Side chains at the interface of a minibinder and UPF0102 protein HGMM_F04B01C07

The surface covered by the binder combined a helical stretch, neighbouring strands and loops, and the C-terminal tail of the target, the bacterial UPF0102 protein HGMM_F04B01C07. The binder was a helical miniprotein of 91 residues.

Target sequence: MNRRQALGKWGEETARRYLLNRGYHILEQNVRTPYGEIDLIVQRVDDPIVVFVEVKTRASSSLGWPEESVTLRKASHLLASADHYAAEHGIESWQIDVISIIGTPGKGYRLRHFENALGG

Starting binder sequence: MSSDSALSPEYQRLFNAIRAVARELGLSYGALALVIYSAETGDPVELDKSPRAEAVARRIQRAVYRYNRGEASVDETTAEVNRILREVRRQ

In silico complex, binder last:
Amino acid sequence: MNRRQALGKWGEETARRYLLNRGYHILEQNVRTPYGEIDLIVQRVDDPIVVFVEVKTRASSSLGWPEESVTLRKASHLLASADHYAAEHGIESWQIDVISIIGTPGKGYRLRHFENALGG
Amino acid sequence: MSSDSALSPEYQRLFNAIRAVARELGLSYGALALVIYSAETGDPVELDKSPRAEAVARRIQRAVYRYNRGEASVDETTAEVNRILREVRRQ
């Protein structure tokens, strides 16, 4: 596993722990669809909304947040993937969140959670 | 405050403009996503909609395709999509 892959894996696990601590259940991780991969699928126990989560991780050597904005291309992949999954599983209410992490394993990190990032 | 937290303001404006056209055409969120997704290659997209709706969707796809190729800025693309929206609303 190279450094970039390790950073990404650490970022996903960090996001997973964050979501668990915030009362979410992890429904699935690293789900493949015809339109791309979904990093995390989560839901709060008392909320009908299913949340599709994109995790972005960047090493702490950067000044500021990952460069970052979800591009139009990436947004279309996330939306198409989420729509596909929702149709397959009969999910009527869902949103896409983005979790952005700056840090290095073992050296601390900062995290931002953008709820309903592709909503309007 | 919340609507532009993960997207830059200019991408948010473009995305919102495309959503507005999709709403006027009766396209689902998934159908909109497929139109934008298909713009990576410029391949034809079929929406199982009226010929008018499909023609407008192809115009959106072509605008995004030019943006993807660097032939138009995000602002220029947004302006084109807004022109399309105004045309759709007049009809």
């Amino acid at each position: 596993m190279n450094r970039r892959q390790a950073l990404g894996k650490w970022g996903e696990e960090t996001a997973r722990r964050y979501l668990l601590n915030r009362g979410y259940h992890i429904l699935e991780q690293n789900v493949r669809t015809p339109y791309g991969e979904i990093d995390l699928i989560v839901q709060r126990v008392d909320d009908p909304i299913v949340v599709f989560v994109e995790v972005k991780t960047r090493a702490s050597s950067s000044l500021g947040w990952p460069e970052e904005s979800v591009t139009l291309r990436k947004a279309s992949h996330l939306l198409a993937s989420a729509d596909h999954y929702a149709a397959e599983h009969g999910i009527e209410s869902w949103q896409i969140d983005v979790i952005s992490i700056i840090g290095t394993p073992g050296k601390g990190y900062r995290l931002r959670h953008f709820e309903n990032a592709l909503g309007g | 405050m919340s609507s532009d937290s993960a997207l830059s303001p200019e991408y948010q404006r473009l995305f919102n403009a495309i959503r507005a056209v999709a709403r006027e055409l009766g396209l689902s969120y998934g159908a909109l996503a497929l139109v934008i997704y298909s713009a990576e290659t410029g391949d034809p997209v079929e929406l199982d909609k009226s010929p008018r709706a499909e023609a407008v969707a192809r115009r959106i796809q072509r605008a995004v395709y030019r943006y993807n190729r660097g032939e138009a800025s995000v602002d220029e693309t947004t302006a084109e999509v807004n022109r399309i929206l105004r045309e759709v609303r007049r009809q």

All structures and binding changes came from computational prediction, and none was measured. Each trial made replacements in the running best, initially the starting binder, and was compared with it.

In trial 1, G30Q+Y37K made predicted binding much stronger. Both positions lay on the binder's second helix. G30 had only grazed target D83, whereas glutamine reached target Y35 and A80 and hydrogen-bonded to the A80 backbone. Y37 had rested against target Y35 and H77, while lysine lay beside target R73 despite their like charges. The whole binder also shifted: its R19 gained a hydrogen bond to the backbone of target L118, and its A6 lost one to target V70. The glutamine's reach plausibly helped, but its effect could not be separated from the other changes. Both replacements were carried forward.

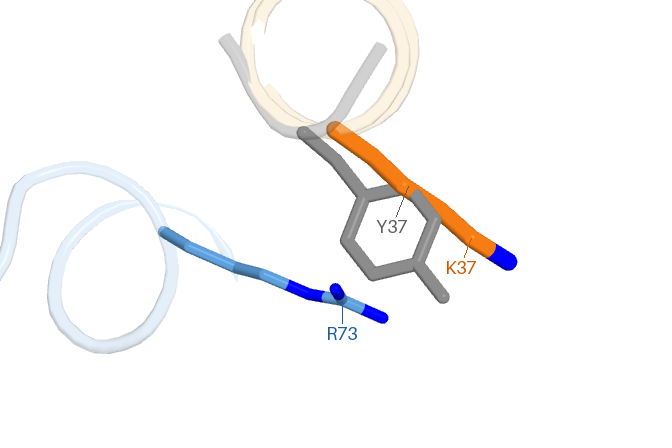
Y37K beside target R73, with the old binder laid onto the new pose, the old side chain in gray, the new one in orange and the target in blue. Only one of the repeated predictions is pictured each time, with dashes for its possible hydrogen bonds; a bond that most other predictions lack is treated as absent in the text.

In trial 2, L7W+Y11D made the modelled interaction stronger relative to the running best. In the binder's N-terminal loop, L7 had touched target S69, V70 and A117. The larger tryptophan met V70, A75 and L118 and hydrogen-bonded to the A117 backbone. On the first helix, Y11 had contacted target T71 and L72, whereas aspartate found no lasting partner. The loop may have settled better on this nonpolar patch, although either replacement could have been responsible. This variant became the running best.

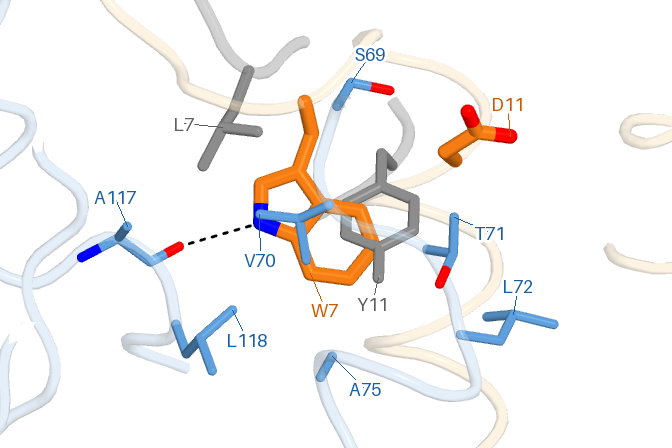
L7W+Y11D with target V70, T71, L72, A75, A117 and L118.

In trial 3, the S5E+R19I variant showed poorer predicted binding. Glutamate in the binder's loop gained a salt bridge to target R112. On the first helix, isoleucine kept the arginine's contact with target L79 but could not replace its hydrogen bond to the L118 backbone. Binder A6 also left target V98 and F114. These losses apparently outweighed the new charge pair.

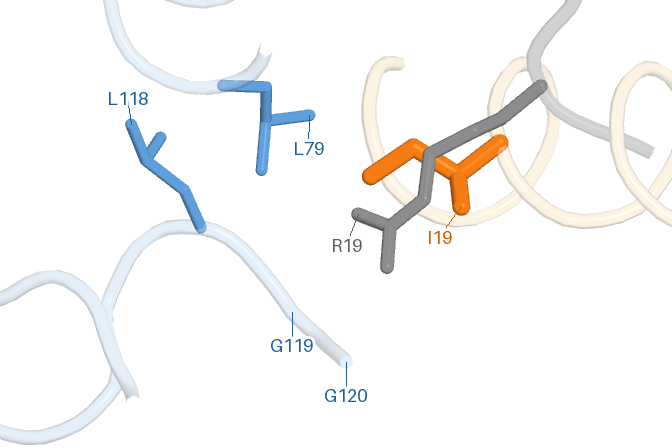
R19I near target L79, L118, G119 and G120.

In trial 4, D4R+F15D made predicted binding much weaker. Binder D4 had only brushed target R112 and F114, but F15, on the first helix, had nestled among target L72, A75, S76 and L79. The variant could not be placed reliably, so its contacts were unknown. Putting a charge into that largely nonpolar patch was the likelier cause.

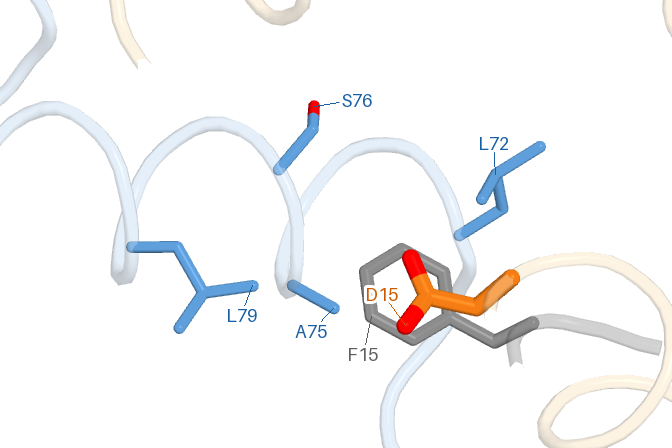
F15D with target L72, A75, S76 and L79.

In trial 5, F15L+Q30H made the computed interaction much weaker than that of the running best. Leucine touched target L72 and L118 but gave up A75, S76 and L79. Histidine stayed against target Y35 without the hydrogen bonds that the glutamine had by then been making to the A80 backbone and D83. Both nonpolar coverage and polar anchoring seemed to suffer.

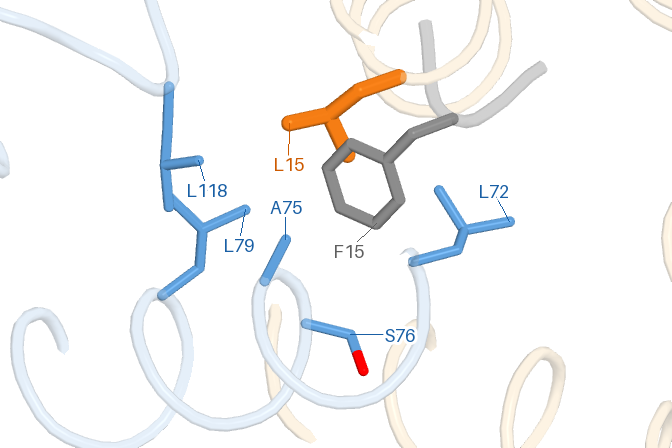
F15L with target L72, A75, S76, L79 and L118.

In trial 6, the F15L+L32F variant showed poorer modelled binding. Here leucine retained target L72 and A75 but lost S76 and L79. On the second helix, L32 had lacked a stable partner, and phenylalanine reached target S76. The decline was milder than in trial 5, perhaps because binder Q30 remained or because the new ring partly compensated.

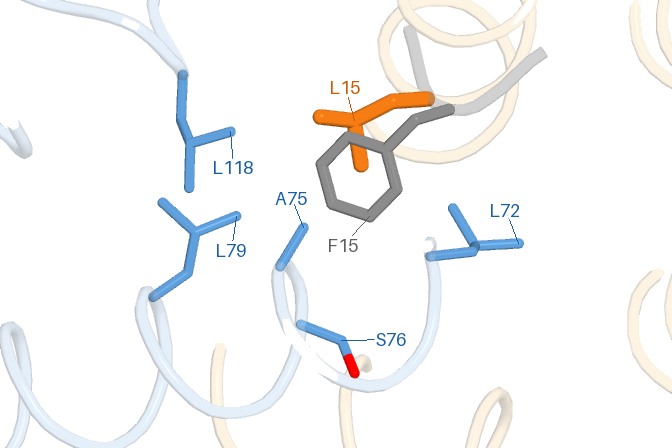
F15L among target L72, A75, S76, L79 and L118.

In trial 7, W7Q+F15I made expected binding much weaker. The binder's aromatic rings had together covered target V70, L72, A75, S76, L79 and L118, and no dependable arrangement emerged without them. A polar amide and a shorter, branched side chain probably covered this surface poorly.

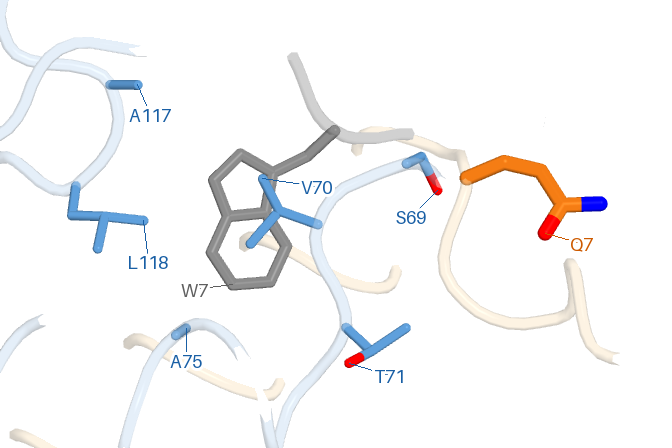
W7Q laid onto the earlier pose, near target V70, A75, A117 and L118.

In trial 8, K37L+E40I made the predicted interaction much weaker relative to the running best. Both original residues, on the second helix, had leaned on target R73, with E40 forming a salt bridge. The variant's position was uncertain. Removing the lysine ended a like-charge pairing, but offering arginine only hydrocarbon in place of a carboxylate may have cost more.

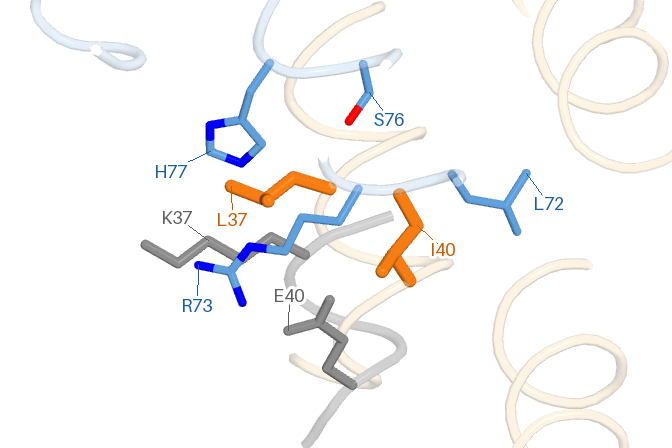
K37L+E40I laid onto the earlier pose, with target L72, R73, S76 and H77.

In trial 9, the A33L+V64R variant showed much poorer computed binding. A33 on the second helix had sat against target S76, and V64 on the third had scarcely reached target L72. No convincing complex was obtained. Leucine may have crowded a tight spot, or arginine may have brought charge too near a nonpolar one.

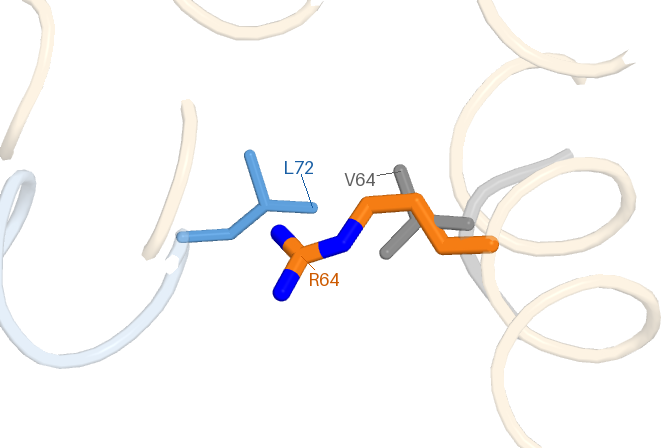
V64R laid onto the earlier pose, near target L72.

In trial 10, D4Y+I36Q made predicted binding much weaker. Tyrosine lay against target R112 and F114, which aspartate had hardly reached. On the second helix, glutamine kept the isoleucine's neighbours, target L72 and S76. The contacts alone did not explain the decline, though an amide would be a poorer partner for L72 than a hydrocarbon side chain.

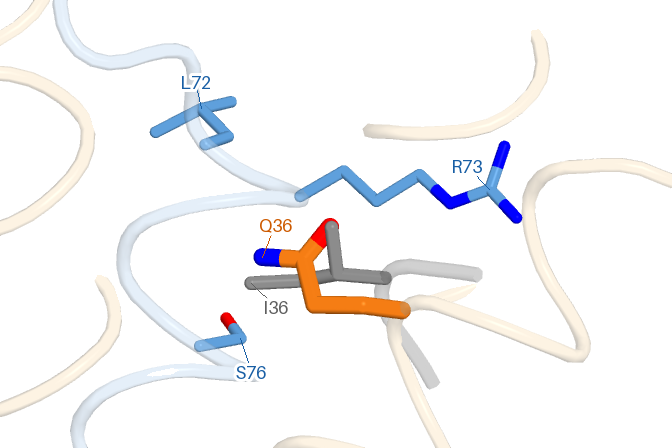
I36Q with target L72, R73 and S76.

In trial 11, W7L+Q30M made the modelled interaction much weaker than that of the running best. Leucine kept target A75 and L118 but lost V70 and the hydrogen bond to A117, while binder A6 picked up both of those partners. Methionine remained against target Y35 without bonding to A80 or D83. Since the loop had partly made up its losses, the missing amide at position 30 was the stronger suspect.

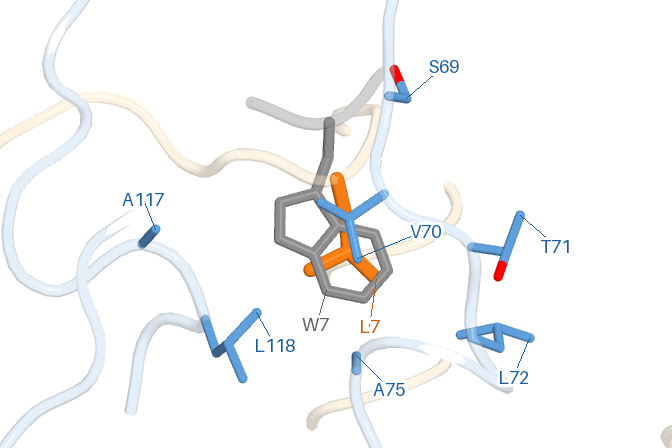
W7L with target V70, A75, A117 and L118.

In trial 12, the F15I+I18W variant showed much poorer predicted binding. Isoleucine at position 15 met target V70, A75 and L118, abandoning L72, S76 and L79. One helical turn along, tryptophan touched target L72 as I18 had. Binder Q30 also lost its hydrogen bond to target A80, suggesting that redistributing bulk on the first helix disturbed the seating of the second.

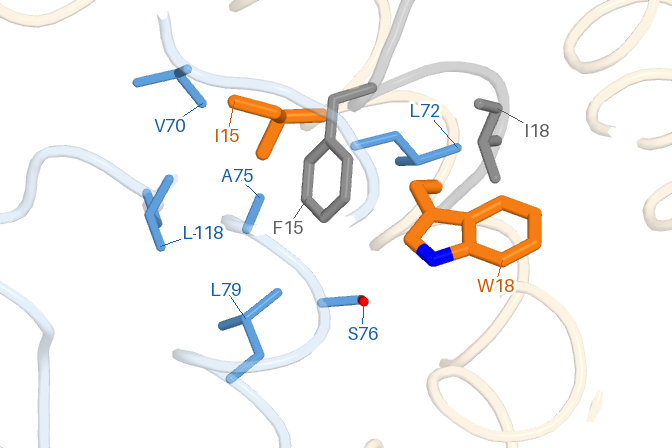
F15I+I18W with target V70, L72, A75, S76, L79 and L118.

In trial 13, D4V+Q30V made computed binding much weaker. Valine in the binder's loop found target E67. Valine at position 30 still touched target Y35, but its side chain could not hydrogen-bond to A80 or D83. This again suggested that contact with Y35 was only part of what glutamine supplied.

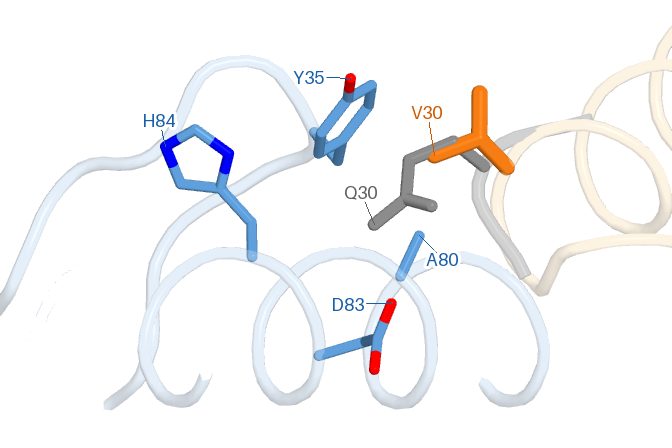
Q30V with target Y35, A80, D83 and H84.

In trial 14, R19K+Y29L made the predicted interaction weaker relative to the running best. Lysine preserved the charge but only skimmed target L79 and L118, losing the backbone hydrogen bond that the longer arginine had made. On the second helix, leucine kept the tyrosine's contacts with target L79 and D83 but not A80 or W94. Both replacements seemed to fall short in reach.

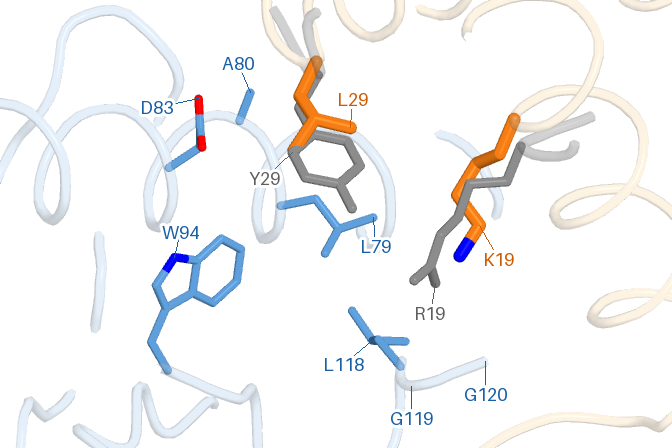
R19K+Y29L with target L79, A80, D83, W94 and L118.

In trial 15, the W7Y+Y29F variant showed much poorer modelled binding. Tyrosine at position 7 retained target V70 and L118 but lost A75 and the hydrogen bond to A117. Phenylalanine at position 29 preserved the contacts with target L79, A80, D83 and W94. Such modest changes did not readily explain so large a drop, and a role for the missing Y29 hydroxyl could not be excluded.

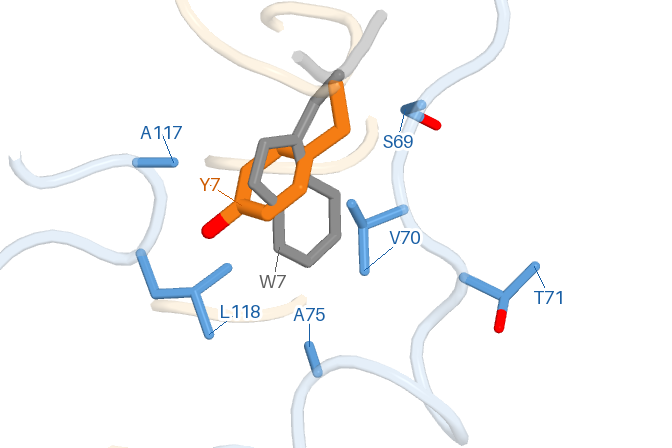
W7Y with target V70, A75, A117 and L118.

In trial 16, S3T+R19E made expected binding weaker. S3, in the binder's loop, had been marginally in touch with target R112, and neither new side chain held a contact. R19's hold on target L79 and the L118 backbone disappeared, although binder D4 gained a salt bridge to target R112. Glutamate cannot donate a hydrogen bond to a backbone carbonyl, which probably made it a poor match for the target's tail.

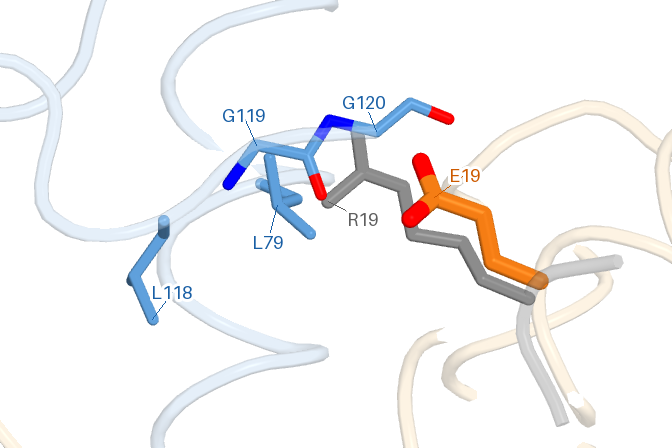
R19E near target L79, L118, G119 and G120.

In trial 17, D4G+W7L made the predicted interaction stronger relative to the running best, still the design from trial 2. Glycine lay lightly beside target F114, E115 and A117. Leucine kept target V70, A75 and L118, and although the tryptophan's hydrogen bond to the A117 backbone went, binder S5 and A6 now bonded there. Glycine's flexibility may have let the loop settle closer. W7L had also appeared in trial 11, so this result pointed further toward Q30M as the problem there. Both replacements were carried forward.

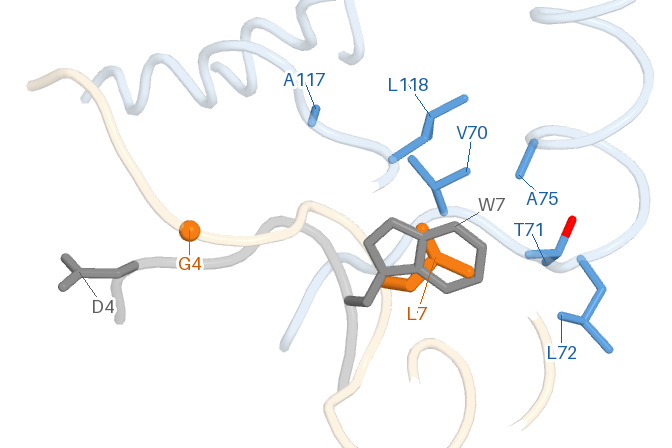
D4G+W7L with target V70, A75, A117 and L118.

In trial 18, the Q12H+Q30M variant showed much poorer computed binding. Q12, on the first helix, had hydrogen-bonded to the backbone of target L118, and Q30 to target A80 and D83. The variant had no trustworthy placement. Losing these polar links was a plausible cause, though the share due to Q12H remained unknown.

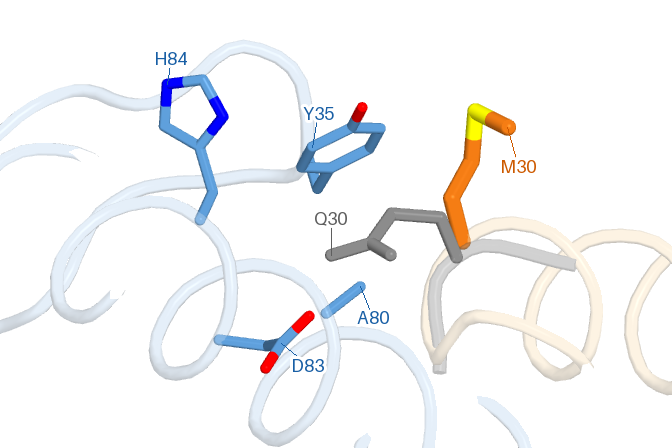
Q30M with target Y35, A80, D83 and H84.

The best design overall came from trial 17. It carried D4G+Y11D+G30Q+Y37K relative to the start, with position 7 back at leucine. Its interface was modelled with confidence, and its predicted binding was much stronger than that of the starting binder.

Final binder sequence: MSSGSALSPEDQRLFNAIRAVARELGLSYQALALVIKSAETGDPVELDKSPRAEAVARRIQRAVYRYNRGEASVDETTAEVNRILREVRRQ

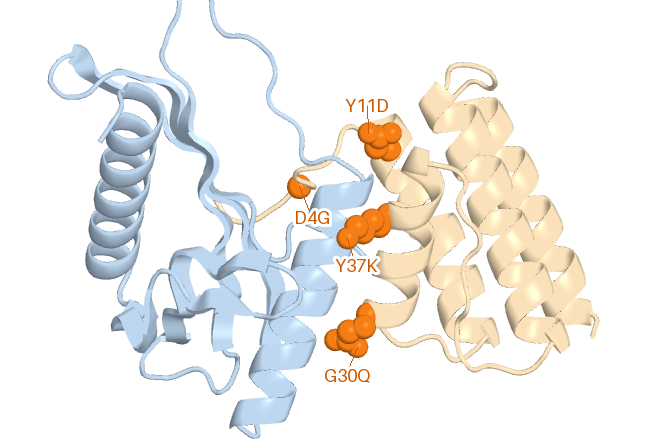
The final complex, with the target in pale blue, the binder in pale orange and the side chains that differ from the start as orange spheres.

Because replacements came in pairs, preferences at single positions remained inferences. The predictions favored a nonpolar centre, with binder F15 spanning target L72, A75, S76 and L79, a hydrophobic I36 and a small A33 against the same helix, and Y29 reaching target W94. Around it they favored well-placed polar groups: binder Q30 bonding to target A80 and D83, R19 and perhaps Q12 bonding to the backbone of the target's tail, and E40 pairing with target R73. In the binder's loop, the preferred combination was glycine at position 4 with leucine at 7 against target V70, A75 and L118. The predictions disfavored variants that shrank or charged binder position 15, replaced Q30 or R19, enlarged A33, made position 7 or 36 polar, or left target R73 without an acidic partner.